The target, a putative quinol monooxygenase from Bacillaceae: MGPVIITAVLKAKQGNEQKLYEELIKVASASQQEEGCTQYRLHQSIEDGGLFVLYESYRDEESLQLHIDSPHYKGYRETIQHLIETREVHKLGQII

The starting binder, a nanobody (VHH) of 118 residues: QVQLQESGGGLVQPGGSLRLSCAASGFTFSSAFMSWVRQAPGEGREWVSSIDIPRDKAYYADSVKGRFTIARDNVKNTLYLLMDSLKSDDTAVYYCARYDPSTGRNSWGQGTQVTVSS

Co-folded model of the target and the binder:
């Protein structure tokens, strides 16, 4: 039973890049405080300033569920819905 | 070795003010991303505020925005939390945290108790 990995790719609507960045900083900061969140990394594309990638690691499925149920996650999801053009999320098991 | 030492907690009445300090060592303070986090008895940790020190950008949880101010002193390598208009809901142990981008994890201090009681 390895950690549960989340990779999320978010593309901001044109003009919303800075606002999406600020919301991602806030949710990342809050998520890093979760006992079951073992890594939380926010990335911005070098080539496209409106493209962001989150890499997240959770100890187990229960820890991921606690993250999904958290007030900071729910608030983040509600706020970003009108800021983003696309959102692609992958739940992954670590192989190596 | 990252070391974080919080101080400045205490007992205060509702509406009162406190200033928390976090003395930091073992990393380049002026390049750090640092946070205040609190934990009330029997509850999970709650993010309070963060500062991107090199960019001088501060972020706040909605529950404290307008009442709390995060600040730092790059000469003394000290992080501050200025807390105004304190409420009973602010009662918690307050921790200083430093984010390590190489591991994706925080280093933590020992915490300082803040009690807001009428």
């Amino acid at each position: 039973m390895g950690p549960v990995i989340i990779t999320a790719v978010l593309k901001a609507k044109q003009g919303n890049e800075q606002k999406l960045y600020e919301e991602l900083i806030k949710v990342a900061s809050a998520s890093q405080q979760e006992e079951g969140c073992t890594q939380y990394r926010l990335h911005q594309s070098i080539e496209d300033g409106g493209l962001f990638v989150l890499y997240e690691s959770y100890r187990d499925e229960e820890s991921l569920q606690l993250h999904i149920d958290s007030p900071h996650y729910k608030g983040y999801r509600e706020t970003i819905q009108h800021l983003i053009e696309t959102r692609e999320v992958h739940k992954l098991g670590q192989i190596i | 070795q990252v070391q974080l030492q919080e101080s400045g907690g205490g007992l205060v009445q509702p509406g009162g003010s406190l200033r928390l300090s976090c003395a930091a060592s073992g990393f380049t303070f002026s390049s750090a991303f640092m946070s205040w986090v609190r934990q009330a008895p029997g509850e999970g940790r709650e993010w309070v505020s963060s500062i991107d020190i090199p960019r001088d950008k501060a972020y706040y949880a909605d529950s404290v925005k307008g009442r709390f101010t995060i600040a730092r002193d790059n000469v003394k390598n000290t992080l501050y939390l200025l807390m105004d208009s304190l409420k009973s809901d602010d009662t918690a142990v307050y921790y200083c945290a430093r984010y390590d981008p190489s591991t994706g994890r925080n280093s933590w201090g020992q915490g300082t108790q803040v009690t807001v009681s009428s």

The site comprised a helical stretch of the target from Gln18 to Gln33, a loop carrying Glu34 and Cys37, and a strand from Thr38 to Arg41. The nanobody's CDR1, CDR2 and framework faced the helix, while CDR3 reached both the helix end and the strand. Numbering is sequential along each chain and follows no antibody scheme. All structures and outcomes came from comparing predicted complexes, and nothing was measured.

## Design 1: F33L+P101S

Binder Phe33 in CDR1 rested against target Ile25, and Pro101 in CDR3 grazed target Arg41. The pair was predicted to diminish binding. No reliable pose emerged, so a loss of aromatic packing or of loop stiffness was only a possible cause.

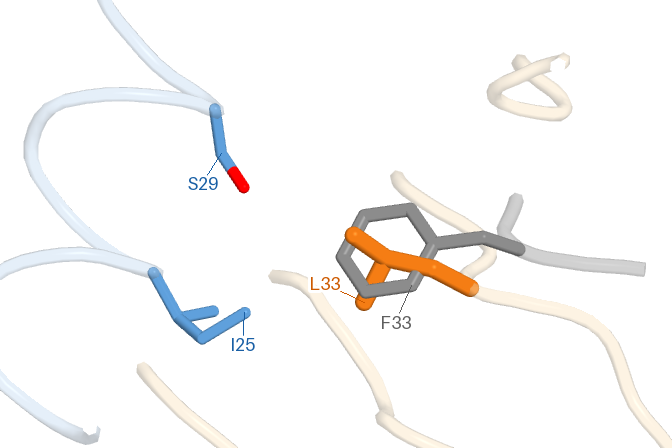
F33L beside target Ile25 and Ser29, with the old side chain gray, the new one orange and target residues blue. Only one of the repeated predictions is pictured each time, with dashes for its possible hydrogen bonds; the description keeps to bonds found in a majority of the models.

## Design 2: D52N+K57S

In CDR2, Asp52 lightly touched target Tyr21, and Lys57 formed a salt bridge with target Glu22. The modelled interface deteriorated, and the binder could not be placed with confidence. Serine cannot replace that charge pair, although either substitution may have been responsible.

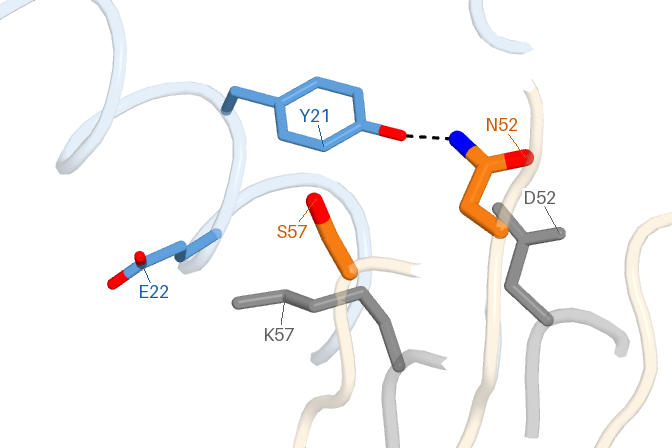
D52N+K57S with target Tyr21 and Glu22.

## Design 3: Y99I+T103G

In CDR3, Tyr99 lay against target Gln32 and hydrogen-bonded to the backbone of target Tyr40, while the Thr103 backbone bonded to target Arg41. Predicted binding diminished, and the pose was uncertain. Isoleucine lacks tyrosine's reach and hydroxyl, and glycine may have loosened the loop.

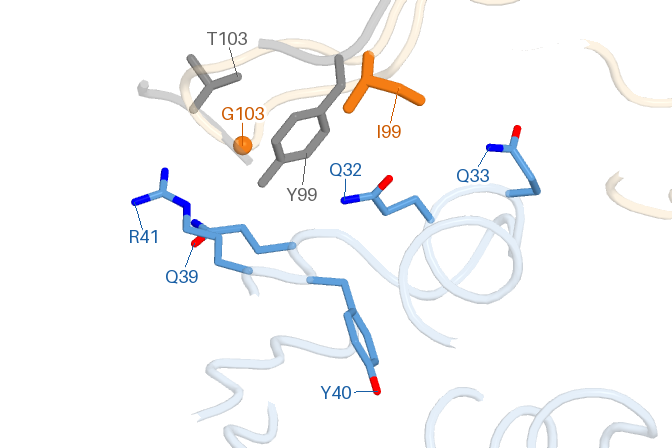
Y99I+T103G with target Gln32, Gln33, Gln39, Tyr40 and Arg41.

## Design 4: Y59E+T103D

Tyr59 in CDR2 covered target Ile25 and Lys26, and binder Thr103 held target Arg41 through its backbone. The modelled interface deteriorated sharply, leaving no dependable pose. A carboxylate beside target Ile25 and Glu22 could be unfavorable, but its effect was not separated from that of the aspartate.

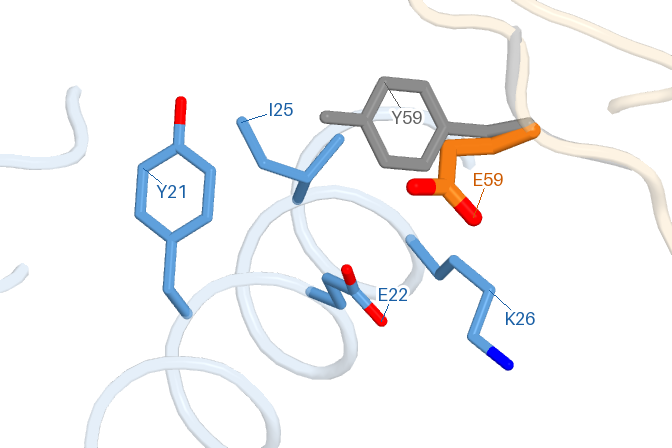
Y59E laid onto the earlier pose, with target Tyr21, Glu22, Ile25 and Lys26.

## Design 5: R105H

Arg105 in CDR3 only brushed target Thr38. This substitution was predicted to boost binding greatly, and the design replaced the start as the running best. Histidine brushed the same residue, so the contacts did not explain the gain. Removing a long, positive side chain near the strand bearing target Arg41 may have helped.

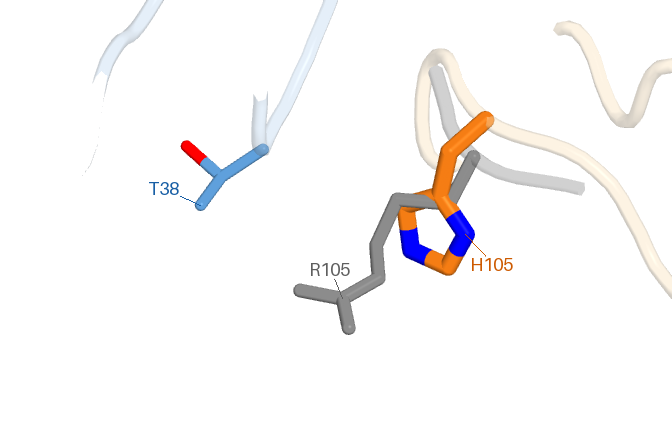
R105H beside target Thr38.

## Design 6: F33Y+G104L

Binder Phe33 sat against target Ile25, and Gly104 in CDR3 shared a backbone-to-backbone hydrogen bond with target Tyr40. Predicted binding fell far below the running best, with no trustworthy pose. Such a close backbone approach may leave little room for leucine, though the added hydroxyl at position 33 could also have hurt.

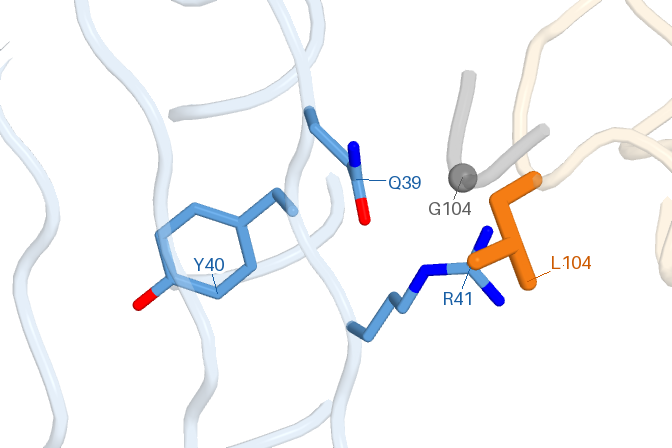
G104L laid onto the earlier pose, with target Gln39, Tyr40 and Arg41.

## Design 7: I53V+T103R

Ile53 in CDR2 had no consistent target contact, whereas the backbone of binder Thr103 bonded to target Arg41. The modelled interface deteriorated badly. The binder adopted a different pose, in which neither new residue kept a steady contact. Repulsion between the new arginine and target Arg41 was one plausible cause.

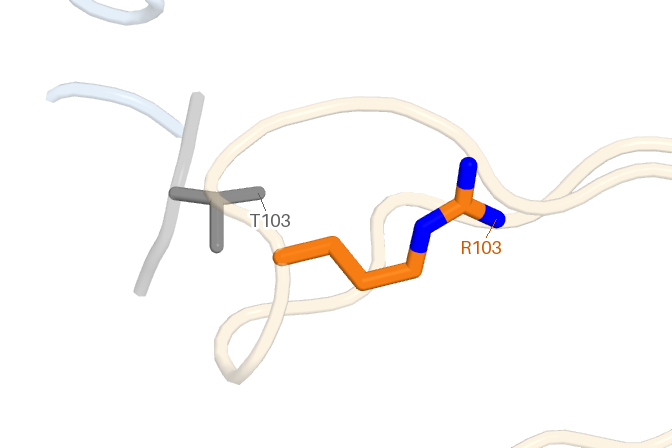
T103R with the old binder laid onto the new pose and no target residue near enough to draw.

## Design 8: S102E+T103V

Ser102 and Thr103 in CDR3 both used their backbones to hydrogen-bond to target Arg41. The modelled interface improved, and both substitutions joined His105 in the running best. Glu102 kept its backbone bond, while Val103 only skimmed target Thr38, Gln39 and Arg41. Glutamate may have complemented the arginine's charge, although no salt bridge appeared, and valine may have favored an extended backbone.

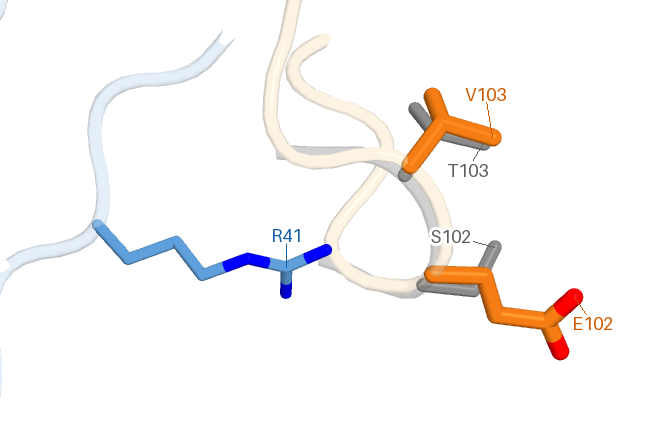
S102E+T103V beside target Arg41.

## Design 9: Y59F+G104L

Binder Tyr59 now lay across target Glu22, Ile25 and Lys26, and binder Gly104 paired with the backbone of target Tyr40. Together the substitutions were predicted to diminish binding greatly.

Phe59 settled against target Tyr21, Glu22 and Ile25, and Leu104 leaned on target Arg41 in place of the backbone pairing. Binder Tyr99 lost both its contacts and framework Trp47 left target Gln33, while binder Asp62 gained a salt bridge to target Lys26. Since design 6 shared G104L, disruption of CDR3 by leucine was the likelier explanation.

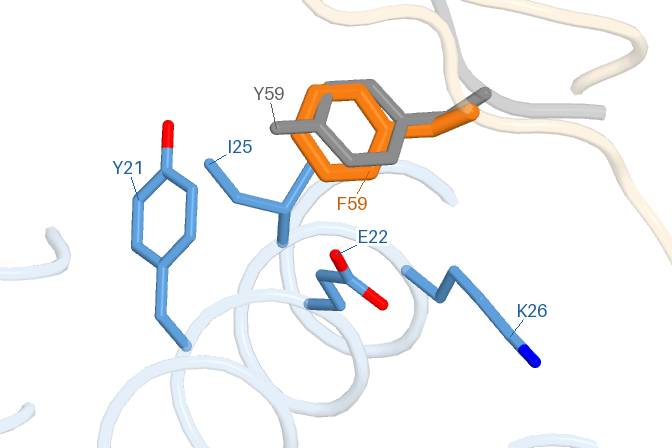
Y59F with target Tyr21, Glu22, Ile25 and Lys26.

## Design 10: P101E+E102R

The backbones of binder Pro101 and Glu102 both bonded to target Arg41. Predicted binding was essentially unchanged, and the running best stayed. Both bonds survived, which suggested that the backbone mattered more than the side chains here, although the new glutamate might have offset the neighboring charge reversal.

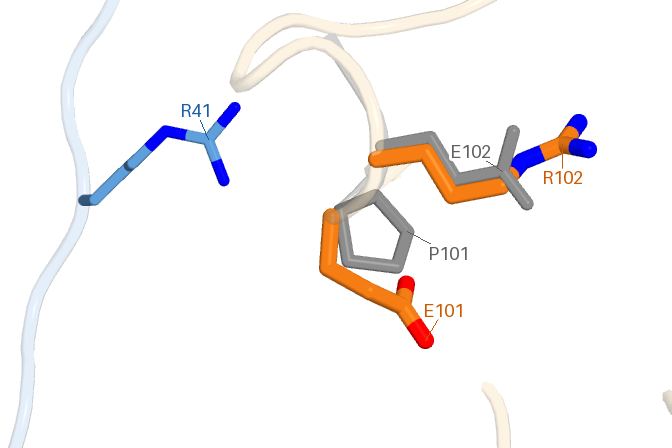
P101E+E102R beside target Arg41.

## Design 11: Y99I+V103D

Binder Tyr99 bridged target Gln32 and Tyr40, and binder Val103 lightly touched target Thr38, Gln39 and Arg41. The modelled interface deteriorated severely. Ile99 scarcely reached target Gln32, and Asp103 formed no salt bridge with target Arg41. Binder Pro101 and Gly104 lost their backbone bonds and Trp47 its contact with target Gln33, though binder Lys57 gained packing against target Glu22. CDR3 seemed to have loosened from the strand.

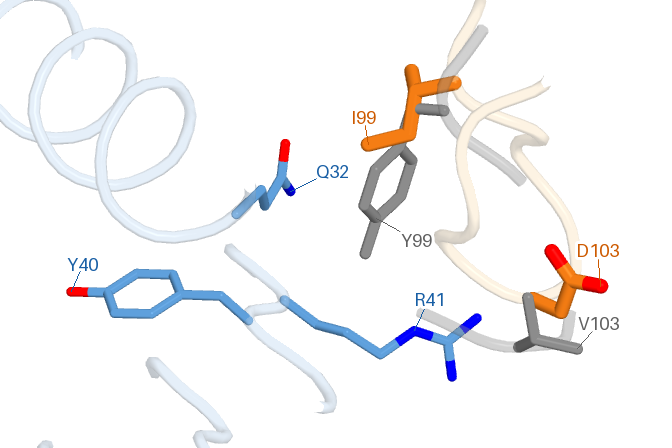
Y99I+V103D with target Gln32, Tyr40 and Arg41.

## Design 12: Y59F+H105N

Binder Tyr59 contacted target Glu22, Ile25 and Lys26, and binder His105 by now rested on target Thr38. The pair was predicted to boost binding, and both were carried into the running best.

Phe59 again covered target Tyr21, Glu22 and Ile25, and Asn105 hydrogen-bonded to the backbones of target Cys37 and Thr38. Binder Val103 gained a backbone bond to target Arg41, while framework Trp47 lost contact with target Ala30. A short amide suits exposed backbone and may have secured CDR3, but neither substitution was tested alone.

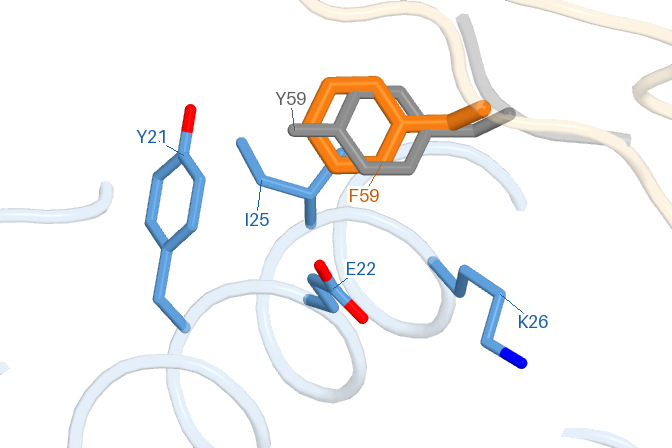
Y59F with target Tyr21, Glu22, Ile25 and Lys26.

## Design 13: V103T

Binder Val103 bonded through its backbone to target Arg41. Restoring threonine diminished predicted binding. That bond remained, but binder Asn105 lost its bond to target Cys37. The two side chains have similar shapes, so valine's nonpolar character may have helped seat the loop.

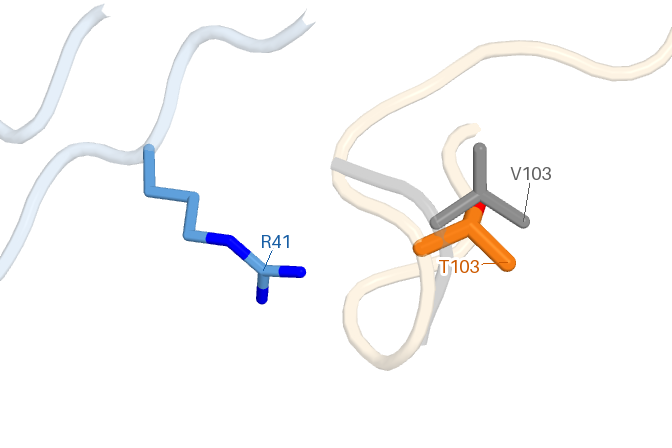
V103T beside target Arg41.

## Design 14: K57L+Y99I

Binder Lys57 paired with target Glu22, and binder Tyr99 engaged target Gln32 and Tyr40. A large drop in predicted binding followed. Leu57 lost the salt bridge and merely grazed target Gln18 and Tyr21, while Ile99 hardly touched target Gln32. Binder Gly104 and Asn105 also lost their bonds to the strand, so two separate anchors appeared to have been weakened.

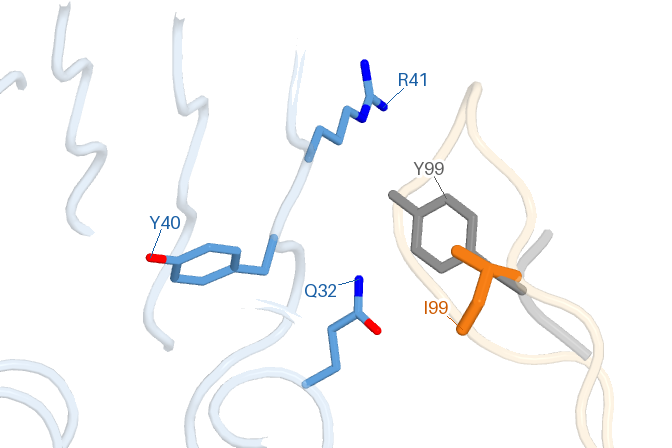
Y99I with target Gln32, Tyr40 and Arg41.

## Design 15: V103G

The hydrogen bond from binder Val103 to target Arg41 involved only valine's backbone. With the side chain removed, the modelled interface deteriorated. Gly103 made only faint contact with target Thr38, Gln39 and Arg41, and binder Asn105 lost both its bonds. Valine's branched side chain probably restrained the loop in a useful shape.

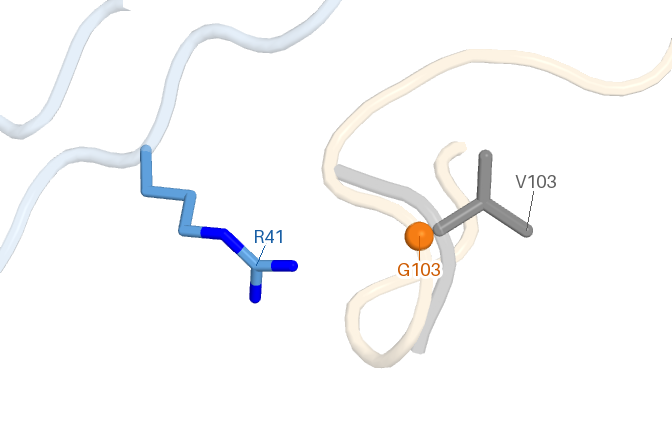
V103G beside target Arg41.

## Design 16: Y99Q

Binder Tyr99 pressed against target Gln32 and bonded to the backbone of target Tyr40. This single change was predicted to diminish binding steeply. Gln99 hydrogen-bonded to target Gln32, and binder Asp62 gained a salt bridge to target Lys26, but binder Pro101, Val103 and Gly104 all lost their backbone bonds to the strand. The rigid tyrosine, spanning helix and strand, probably positioned the rest of CDR3.

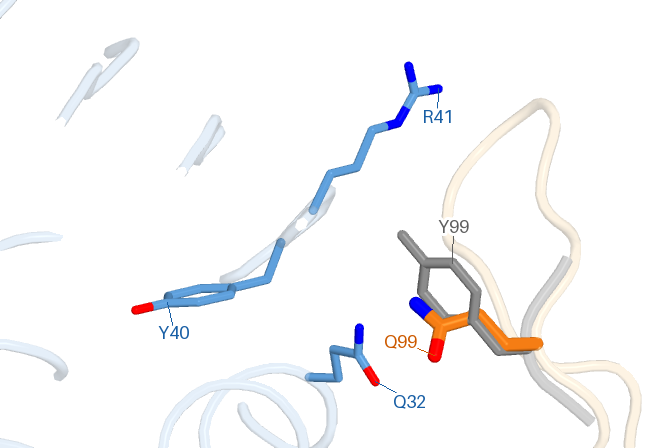
Y99Q with target Gln32, Tyr40 and Arg41.

## Design 17: F59W+N106H

Binder Phe59 covered target Tyr21, Glu22 and Ile25, and Asn106 in CDR3 hydrogen-bonded to target Gln32. The modelled interface deteriorated greatly, and no pose was reliable. Both replacements were bulkier, so either may have crowded the helix.

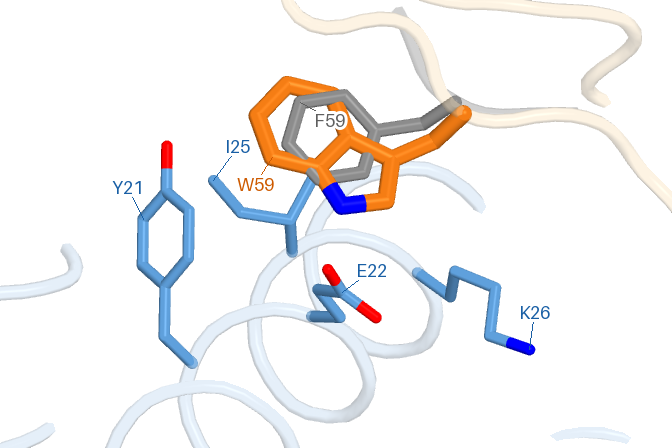
F59W laid onto the earlier pose, with target Tyr21, Glu22, Ile25 and Lys26.

## The overall best and what the predictions favor

Design 12, which differed from the start by Y59F+S102E+T103V+R105N, was the overall best: QVQLQESGGGLVQPGGSLRLSCAASGFTFSSAFMSWVRQAPGEGREWVSSIDIPRDKAFYADSVKGRFTIARDNVKNTLYLLMDSLKSDDTAVYYCARYDPEVGNNSWGQGTQVTVSS

Its interface was modelled with confidence, and its predicted binding was far better than that of the start.

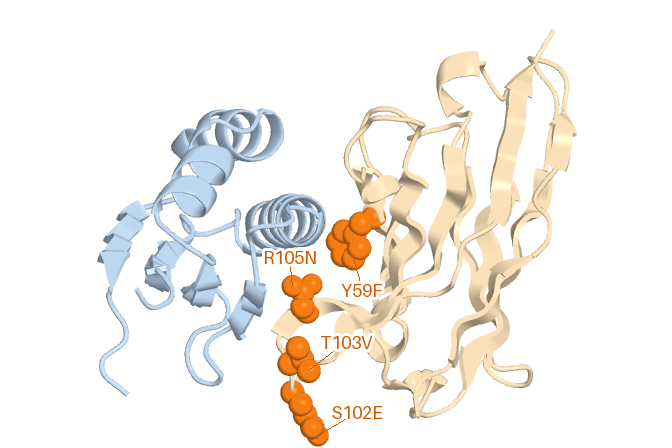
The final complex, with the target pale blue, the binder pale orange and side chains that differ from the start as orange spheres.

Along the target strand, the predictions favored a CDR3 that presented backbone hydrogen bonds, from binder positions 101 to 103 to target Arg41 and from Gly104 to target Tyr40. Tyrosine at 99 and valine at 103 had support from single substitutions. At 105, histidine was much preferred to arginine, and the best design used asparagine to reach the target backbone. Positions 101 and 102 tolerated the charged pair tried in design 10.

Along the target helix, the favored binder placed Phe33 and Phe59 around target Ile25, with framework Trp47 against target Lys26 and Ser29 and framework Val37 against target Gln33. Binder Asp52, Lys57 and Asn106 supplied polar partners for target Tyr21, Glu22 and Gln32, respectively.

The predictions argued most clearly against replacing binder Tyr99 or putting glycine or threonine at 103. Leucine at 104, a charge at 103, glutamate or tryptophan at 59, and replacement of Phe33, Lys57 or Asn106 also looked worth avoiding, though that evidence came only from paired substitutions.